Interviewer: The site on this target, a 1,4-alpha-glucan branching enzyme from an unclassified Mesorhizobium, or possibly one domain of it, mixes greasy side chains with charged ones across strands and loops. How does a nanobody cover such a surface and make up for the water it displaces?

The target is: MSEAMTTSNHEVIRAWIEAREGRPAVVAAQGKAATLRVDFGEGDEDLRPIEWEDFFKFLDDNNLAFVHQDMTAEGITSRFNKFVPRE

The starting nanobody is: QVQLQESGGGLVQPGGSLRLSCAASGFTSSSIAMSWVRQAPGEGREWVSVILIVSGVTYYVDSVKGRFTIARDNVKNTLYLLMDSLKSDDTAVYYCAKSEARRGGGYKEYWGQGTQVTVSS

In silico complex, binder last:
């Protein structure tokens, strides 16, 4: 089952992202707090790279969790991710 | 063809209620998540609520907790946002978004065209 999972554990998040050749990034929103992104090098947003320390500080300061799918239904490594408010 | 169509927006007084609907067509069982996202004039997009399709787990931004409810009708393939106790700060265009798995491990996010919600005295 290709179920998405949710975590705020920094080590799990970093490992998931690096295994998929992603990098920590943000996109700045005018008049709102910046939004976290994972950069896979696809170039379709104005992403600013940040260090892991700043990425996880942002995650914790804004009470965010990381939703991630590990495998697709076809059994391929998935890059699906989304940042959501913690419960 | 894959389509998302929002409806149910409108003008409402503070304290009022609205139900937004998002009819999805052309989608299959490869869906991962559906979301409501809002954007007020001159502001960035704000993710209001998310539902994970398989588990049914839901998320809400703090500003709407206790007032908004995301719900899905699996039979009609329709996503709802039940909005109670509306405030002027809730004024925005509300978009429905759906995340679908792609071959090769990627995903694609589909967006509707949005429905306007205006909360004004």
């Amino acid at each position: 089952m290709s179920e998405a999972m949710t975590t705020s554990n920094h080590e799990v998040i970093r490992a998931w992202i690096e295994a998929r050749e992603g990098r920590p990034a943000v996109v700045a929103a005018q008049g709102k707090a910046a939004t976290l992104r994972v950069d896979f090098g696809e170039g379709d947003e104005d992403l600013r790279p940040i260090e892991w320390e700043d990425f996880f500080k942002f995650l914790d300061d804004n009470n965010l969790a990381f939703v991630h799918q590990d495998m697709t239904a076809e059994g391929i490594t998935s890059r699906f991710n989304k940042f959501v408010p913690r419960e | 063809q894959v389509q998302l169509q929002e409806s149910g927006g409108g003008l409402v007084q503070p304290g009022g209620s609205l139900r937004l609907s998002c009819a999805a067509s052309g989608f299959t069982s490869s869906s991962i998540a559906m979301s409501w996202v809002r954007q007020a004039p001159g502001e960035g997009r704000e993710w209001v609520s998310v539902i994970l399709i398989v588990s049914g787990v839901t998320y809400y931004v703090d500003s709407v907790k206790g007032r908004f409810t995301i719900a899905r009708d699996n039979v009609k393939n329709t996503l709802y946002l039940l909005m109670d106790s509306l405030k002027s700060d809730d004024t925005a265009v509300y978009y429905c978004a759906k995340s679908e798995a792609r071959r090769g491990g990627g995903y694609k996010e589909y967006w509707g065209q949005g429905t306007q919600v205006t909360v004004s005295s």

Designer: We can follow that mutation by mutation, numbering each chain sequentially rather than by an antibody scheme. All structures and binding effects here are computed predictions, and experiments might show something different.

Interviewer: Start with S99D, in the binder's CDR3. Is it an upgrade or a downgrade?

Designer: A large predicted upgrade, and it becomes the running best. The serine rests against target F80. Aspartate keeps that contact and adds a salt bridge to target K82. The likely benefit is that the lysine gets a countercharge where the binder screens it from water.

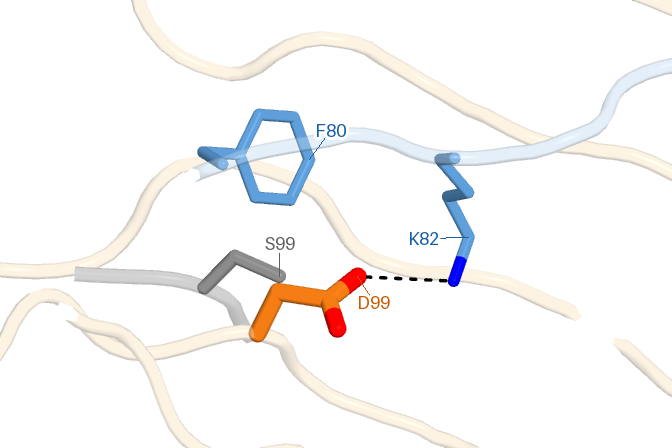
S99D beside target F80 and K82, with the old side chain gray, the new one orange and target residues blue. Here and below, any dashes link polar atoms that lie close in one sampled model; the text goes by what most predictions agree on, which may be fewer bonds.

Interviewer: How should S35Q, in CDR1, be ranked against the running best?

Designer: Far below it in predicted binding, so serine stays. Either side chain only grazes target K82. Elsewhere, binder I32 gains contact with target Q69 and binder E43 forms a salt bridge to target K32, while binder V50 loses target V84. The longer glutamine may be nudging the nanobody out of its seat.

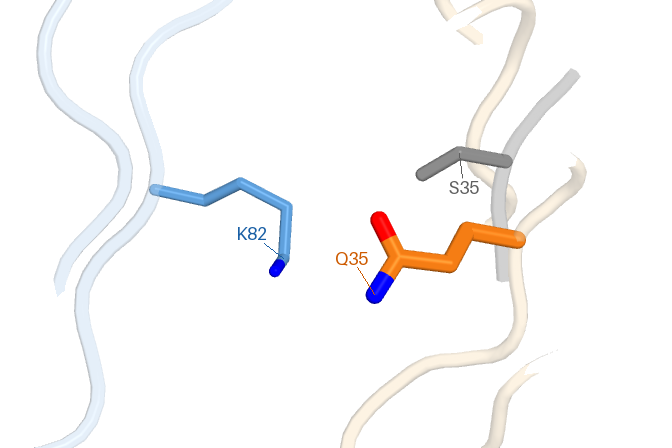
S35Q with target K82.

Interviewer: With S55N/Y107F, is binding tightened or loosened?

Designer: Tightened, by the look of the prediction, and both mutations carry forward. In CDR2, position 55 trades a faint contact with target E3 for one with A4. In CDR3, phenylalanine lies against target R79 and F80 just as tyrosine does, so that packing needs no hydroxyl. These contacts don't explain the gain, and neither mutation can take the credit alone.

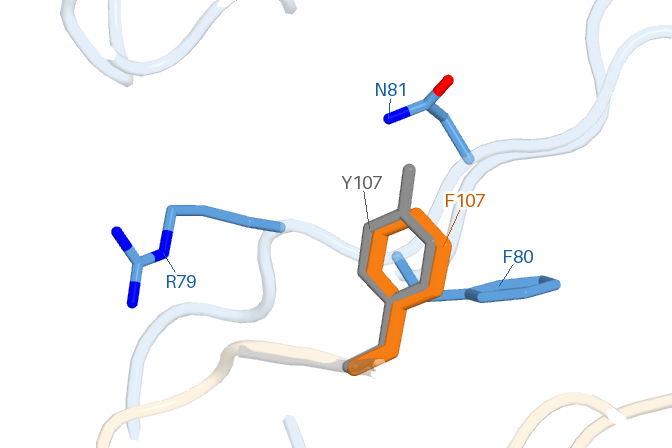
Y107F with target R79, F80 and N81.

Interviewer: Is V54G/Y59F, both in CDR2, an upgrade or a downgrade?

Designer: A predicted downgrade, so neither is kept. Valine skims target S2 and A4, and glycine skims E3. At 59 the ring still covers target V67 and V84, but its hydrogen bond to T6 becomes a simple contact. Binder W47 also loses target T35, and binder E109 its salt bridge to target R37. The missing hydroxyl could be responsible, as could a floppier loop.

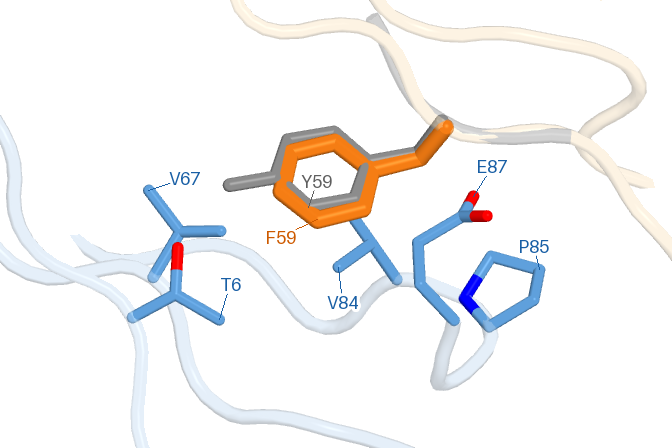
Y59F with target T6, V67 and V84.

Interviewer: Where does L52F, also in CDR2, rank against the running best?

Designer: Far below it, as modelled, and leucine stays. Leucine sits against target V67. Phenylalanine reaches A4 and F80 as well, but binder Y59 loses its own hold on V67. I infer that the ring crowds a neighbor, so touching more of the target need not mean fitting it better.

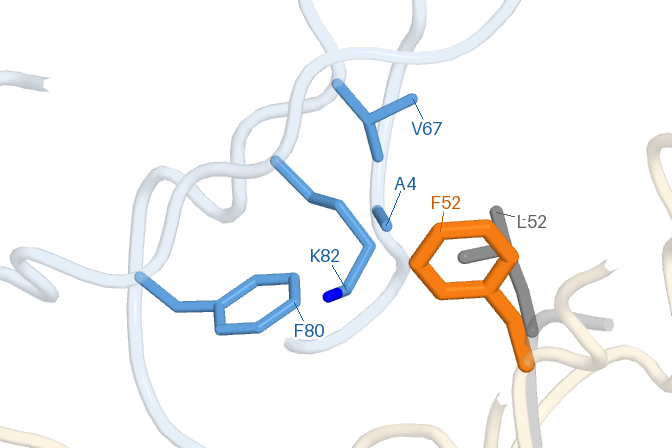
L52F with target A4, V67, F80 and K82.

Interviewer: And paired with a CDR1 mutation, as I32L/L52F, does it tighten or loosen binding?

Designer: The pair is predicted to loosen it and is dropped. Position 32 meets target F80 either way. Binder F52 now spreads from target V67 to F80, K82 and V84, while binder W47, V50 and Y59 lose target T35, V84 and V67, respectively. Again the ring seems to gain contacts at its neighbors' expense.

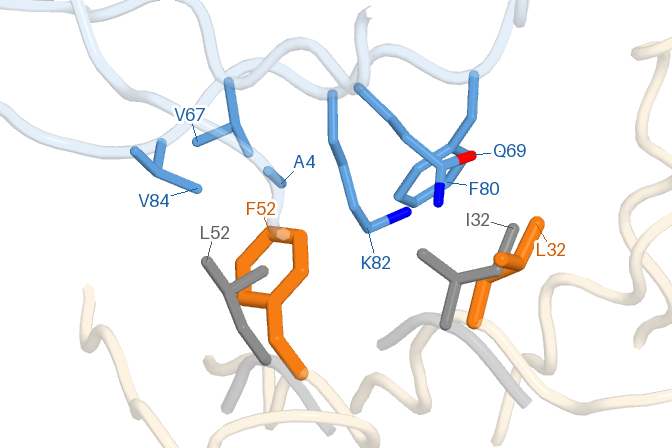
I32L/L52F with target V67, F80, K82 and V84.

Interviewer: The next step is S35Q on the current running best. Upgrade or downgrade?

Designer: A large computed downgrade, so S35 remains. Glutamine, like serine, hardly reaches target K82. In the binder's framework, W47 moves from target T35 to V84, and V61 loses target P85. The side effects differ from before, but both cases suggest too little room for glutamine.

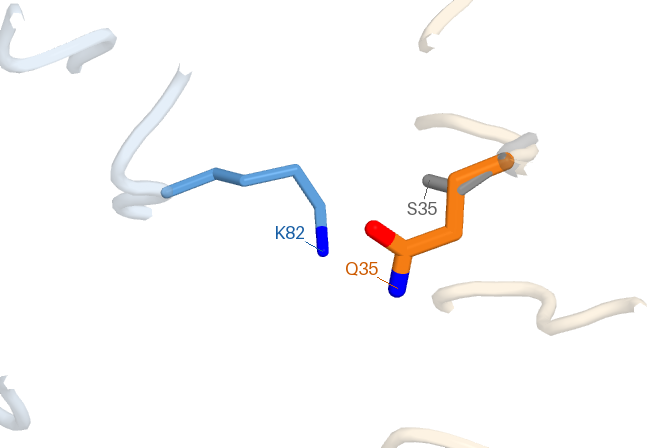
S35Q beside target K82.

Interviewer: How does I32T rank?

Designer: Below the running best in predicted binding, and it isn't kept. Both side chains touch target F80. Threonine is branched like isoleucine but smaller and more polar, so it probably offers that aromatic ring a poorer hydrophobic partner.

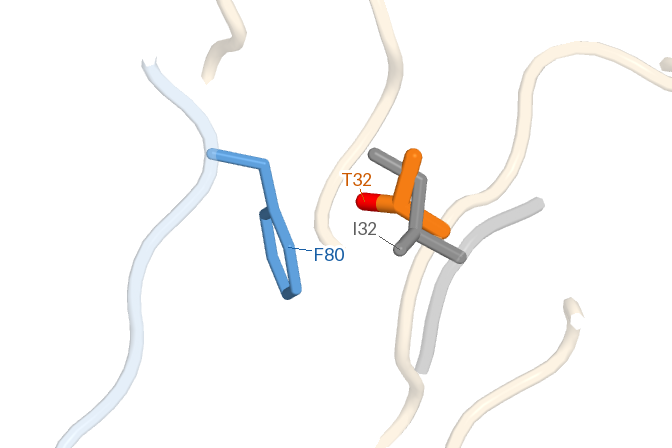
I32T with target F80.

Interviewer: With I32L/V54K, is binding tightened or loosened?

Designer: Tightened, according to the prediction, making this the running best. Leucine keeps the contact with target F80. Where valine only brushes target S2 and A4, lysine hydrogen-bonds to S2 and lies along E3, whose negative charge may suit it. Binder S35 also gains a hydrogen bond to target K82. The lysine is the more visible change, but its share of the gain isn't isolated.

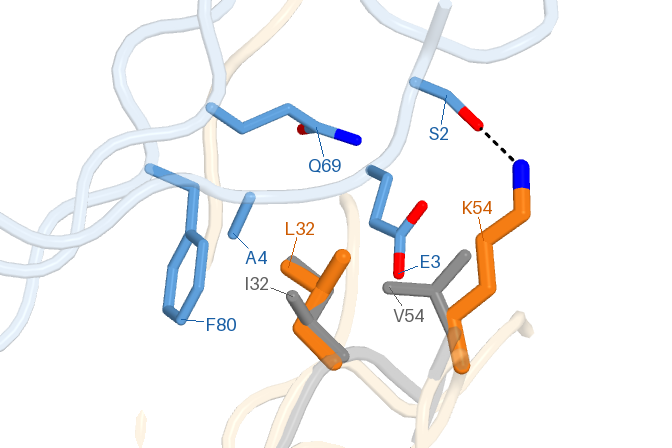
I32L/V54K with target S2, E3, A4 and F80.

Interviewer: Is K54V/F107Y an upgrade or a downgrade?

Designer: An expected downgrade, so K54 and F107 stay. Valine gives up the hydrogen bond to target S2 and the contact with E3, and binder V61 loses target P85. Tyrosine keeps target R79 and F80 and even adds a hydrogen bond to N81. A new hydrogen bond may bring little net gain, since both partners must first give up water.

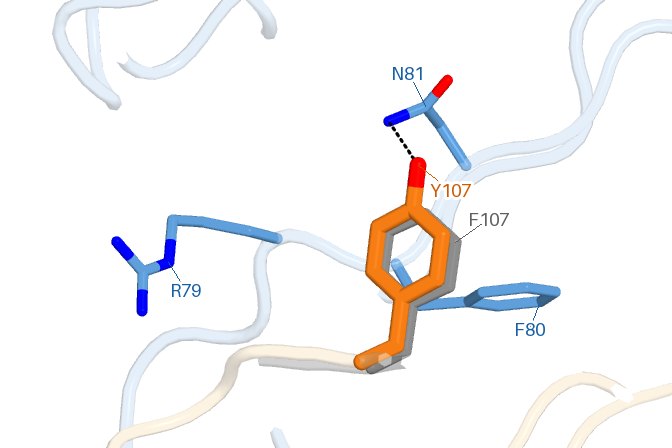
F107Y with target R79, F80 and N81.

Interviewer: Where would you place L32I/K54G against the running best?

Designer: Below it, on the prediction, so neither carries forward. Isoleucine still meets target F80, but glycine has no lasting contact to replace those of lysine with target S2 and E3. Binder V61 also parts from target P85. That fits a useful role for the lysine, though position 32 may contribute.

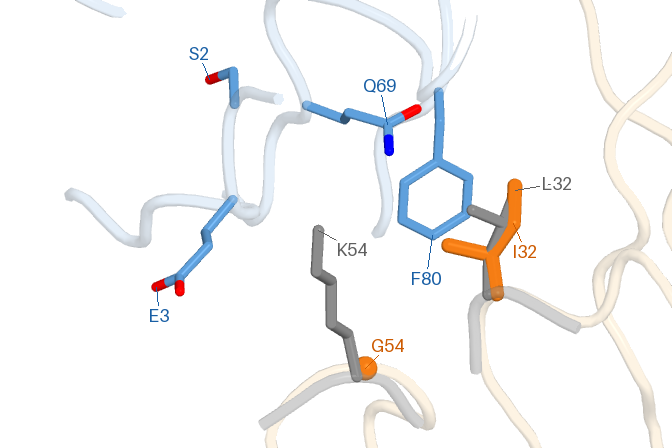
L32I/K54G with target S2, E3, Q69 and F80.

Interviewer: Does N55S/D99E tighten or loosen binding?

Designer: It loosens modelled binding and is set aside. In the running best, binder N55 now hydrogen-bonds to target E3. Serine touches E3 without that bond, and binder K54 loses its E3 contact too. Glutamate at 99 keeps target F80 and the salt bridge to K82, and also leans against that lysine. The cost could lie around E3 or in fitting a longer acid.

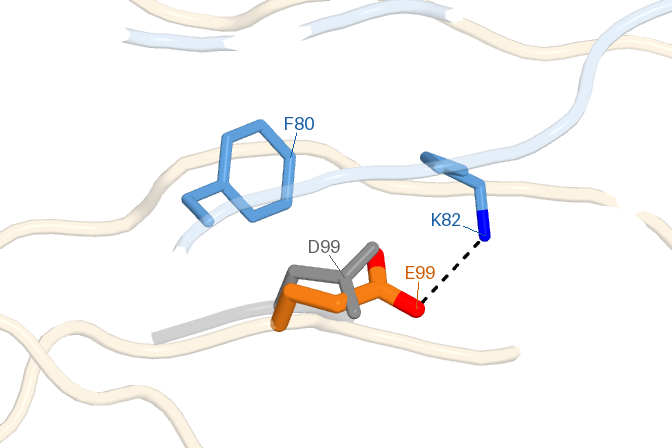
D99E with target F80 and K82.

Interviewer: What about D99F/F107N, both in CDR3: upgrade or downgrade?

Designer: A large predicted downgrade, and the running best stands. The variant cannot be placed reliably on the target, so its contacts are unknown. It removes both the acid that pairs with target K82 and the ring that covers R79 and F80, and either loss could matter.

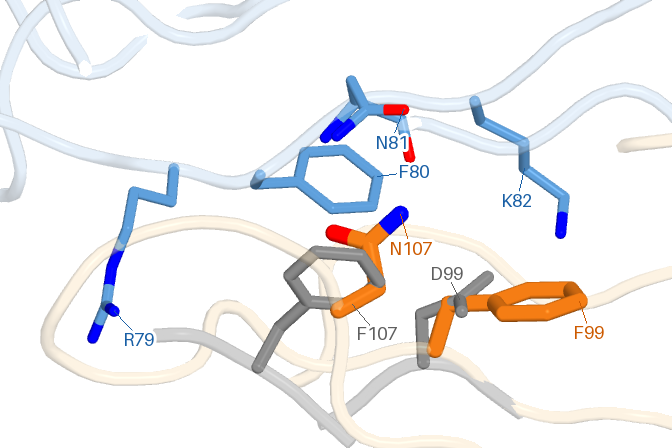
D99F/F107N laid onto the earlier design's pose, with target R79, F80, N81 and K82.

Interviewer: How should L32I/K54R be ranked?

Designer: Below the running best, as computed, so it is dropped. Position 32 keeps target F80. Arginine retains the positive charge and the contact with target E3, but lacks the hydrogen bond to S2, and binder S35 loses its bond to target K82. Charge alone may not be enough at 54, or leucine's shape may matter at 32.

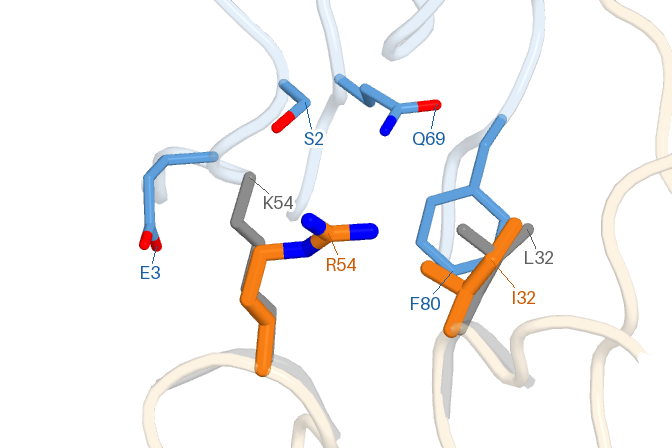
L32I/K54R with target S2, E3, Q69 and F80.

Interviewer: With L32F/D99I, is binding tightened or loosened?

Designer: Greatly loosened, the prediction suggests, and neither is kept. Binder L32 and D99 both touch target F80 in the running best, but the variant has no trustworthy placement to compare. Isoleucine cannot form the salt bridge to target K82, and a ring at 32 might add crowding.

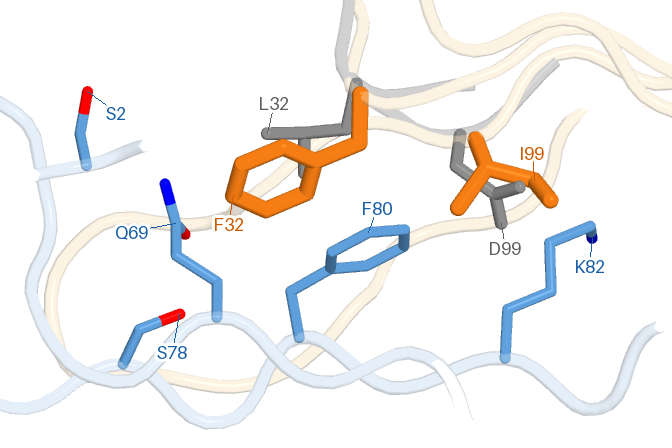
L32F/D99I laid onto the earlier design's pose, with target Q69, F80 and K82.

Interviewer: Is D99T alone an upgrade or a downgrade?

Designer: A large downgrade in predicted binding, so aspartate stays. No dependable binding geometry emerges here either. Threonine is small and polar but cannot replace the charge that aspartate offers target K82. Because this mutation comes alone, it supports the inference that the acid matters.

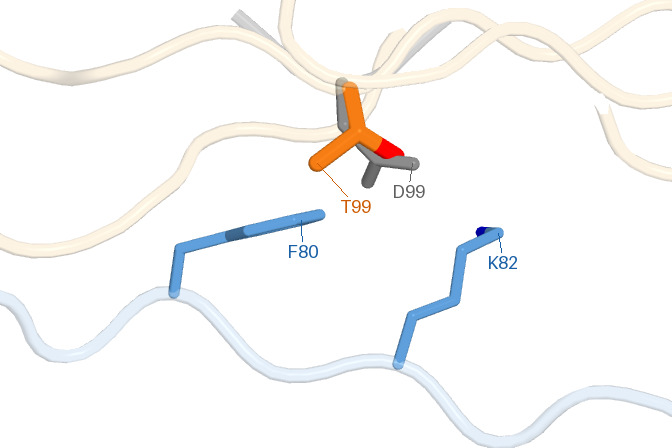
D99T laid onto the earlier design's pose, with target F80 and K82.

Interviewer: Which design comes out best overall?

Designer: The one carrying I32L/V54K/S55N/S99D/Y107F. It is predicted to bind far better than the start, with a confidently modelled interface.

Its sequence is: QVQLQESGGGLVQPGGSLRLSCAASGFTSSSLAMSWVRQAPGEGREWVSVILIKNGVTYYVDSVKGRFTIARDNVKNTLYLLMDSLKSDDTAVYYCAKDEARRGGGFKEYWGQGTQVTVSS

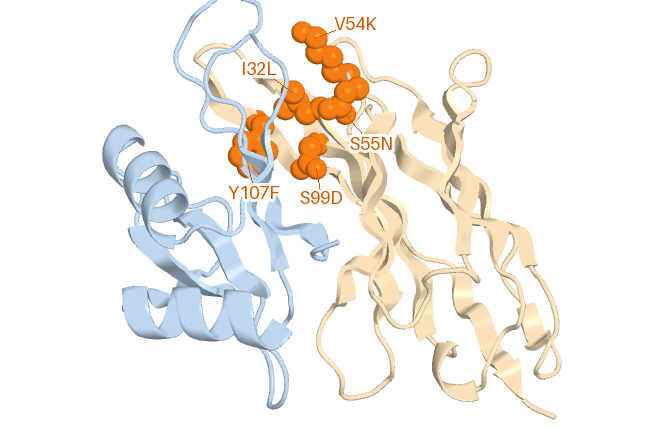
The whole final complex, with the target pale blue, the binder pale orange and the side chains that differ from the start as orange spheres.

Interviewer: So what does this target want from a binder?

Designer: Most clearly, the predictions favor aspartate at binder position 99, pairing with target K82. That lysine also takes a hydrogen bond from binder S35 and a salt bridge from binder E109, which bridges to target R37 as well.

Around it, they favor hydrophobic side chains that fit without crowding: binder L32 and F107 against target F80, and binder V50, L52 and Y59 over the patch formed by target V67 and V84. Near the target's N-terminus they favor hydrogen-bonding groups, with binder K54, N55 and Y59 meeting target S2, E3 and T6. Those choices, like F107 and leucine over isoleucine at 32, rest on paired mutations and are less certain. Binder G105 adds a backbone hydrogen bond to target R79, though no step tests it.

The predictions argue against removing the acid at 99, lengthening 35 to glutamine, enlarging 52 to phenylalanine, or putting polar threonine at 32.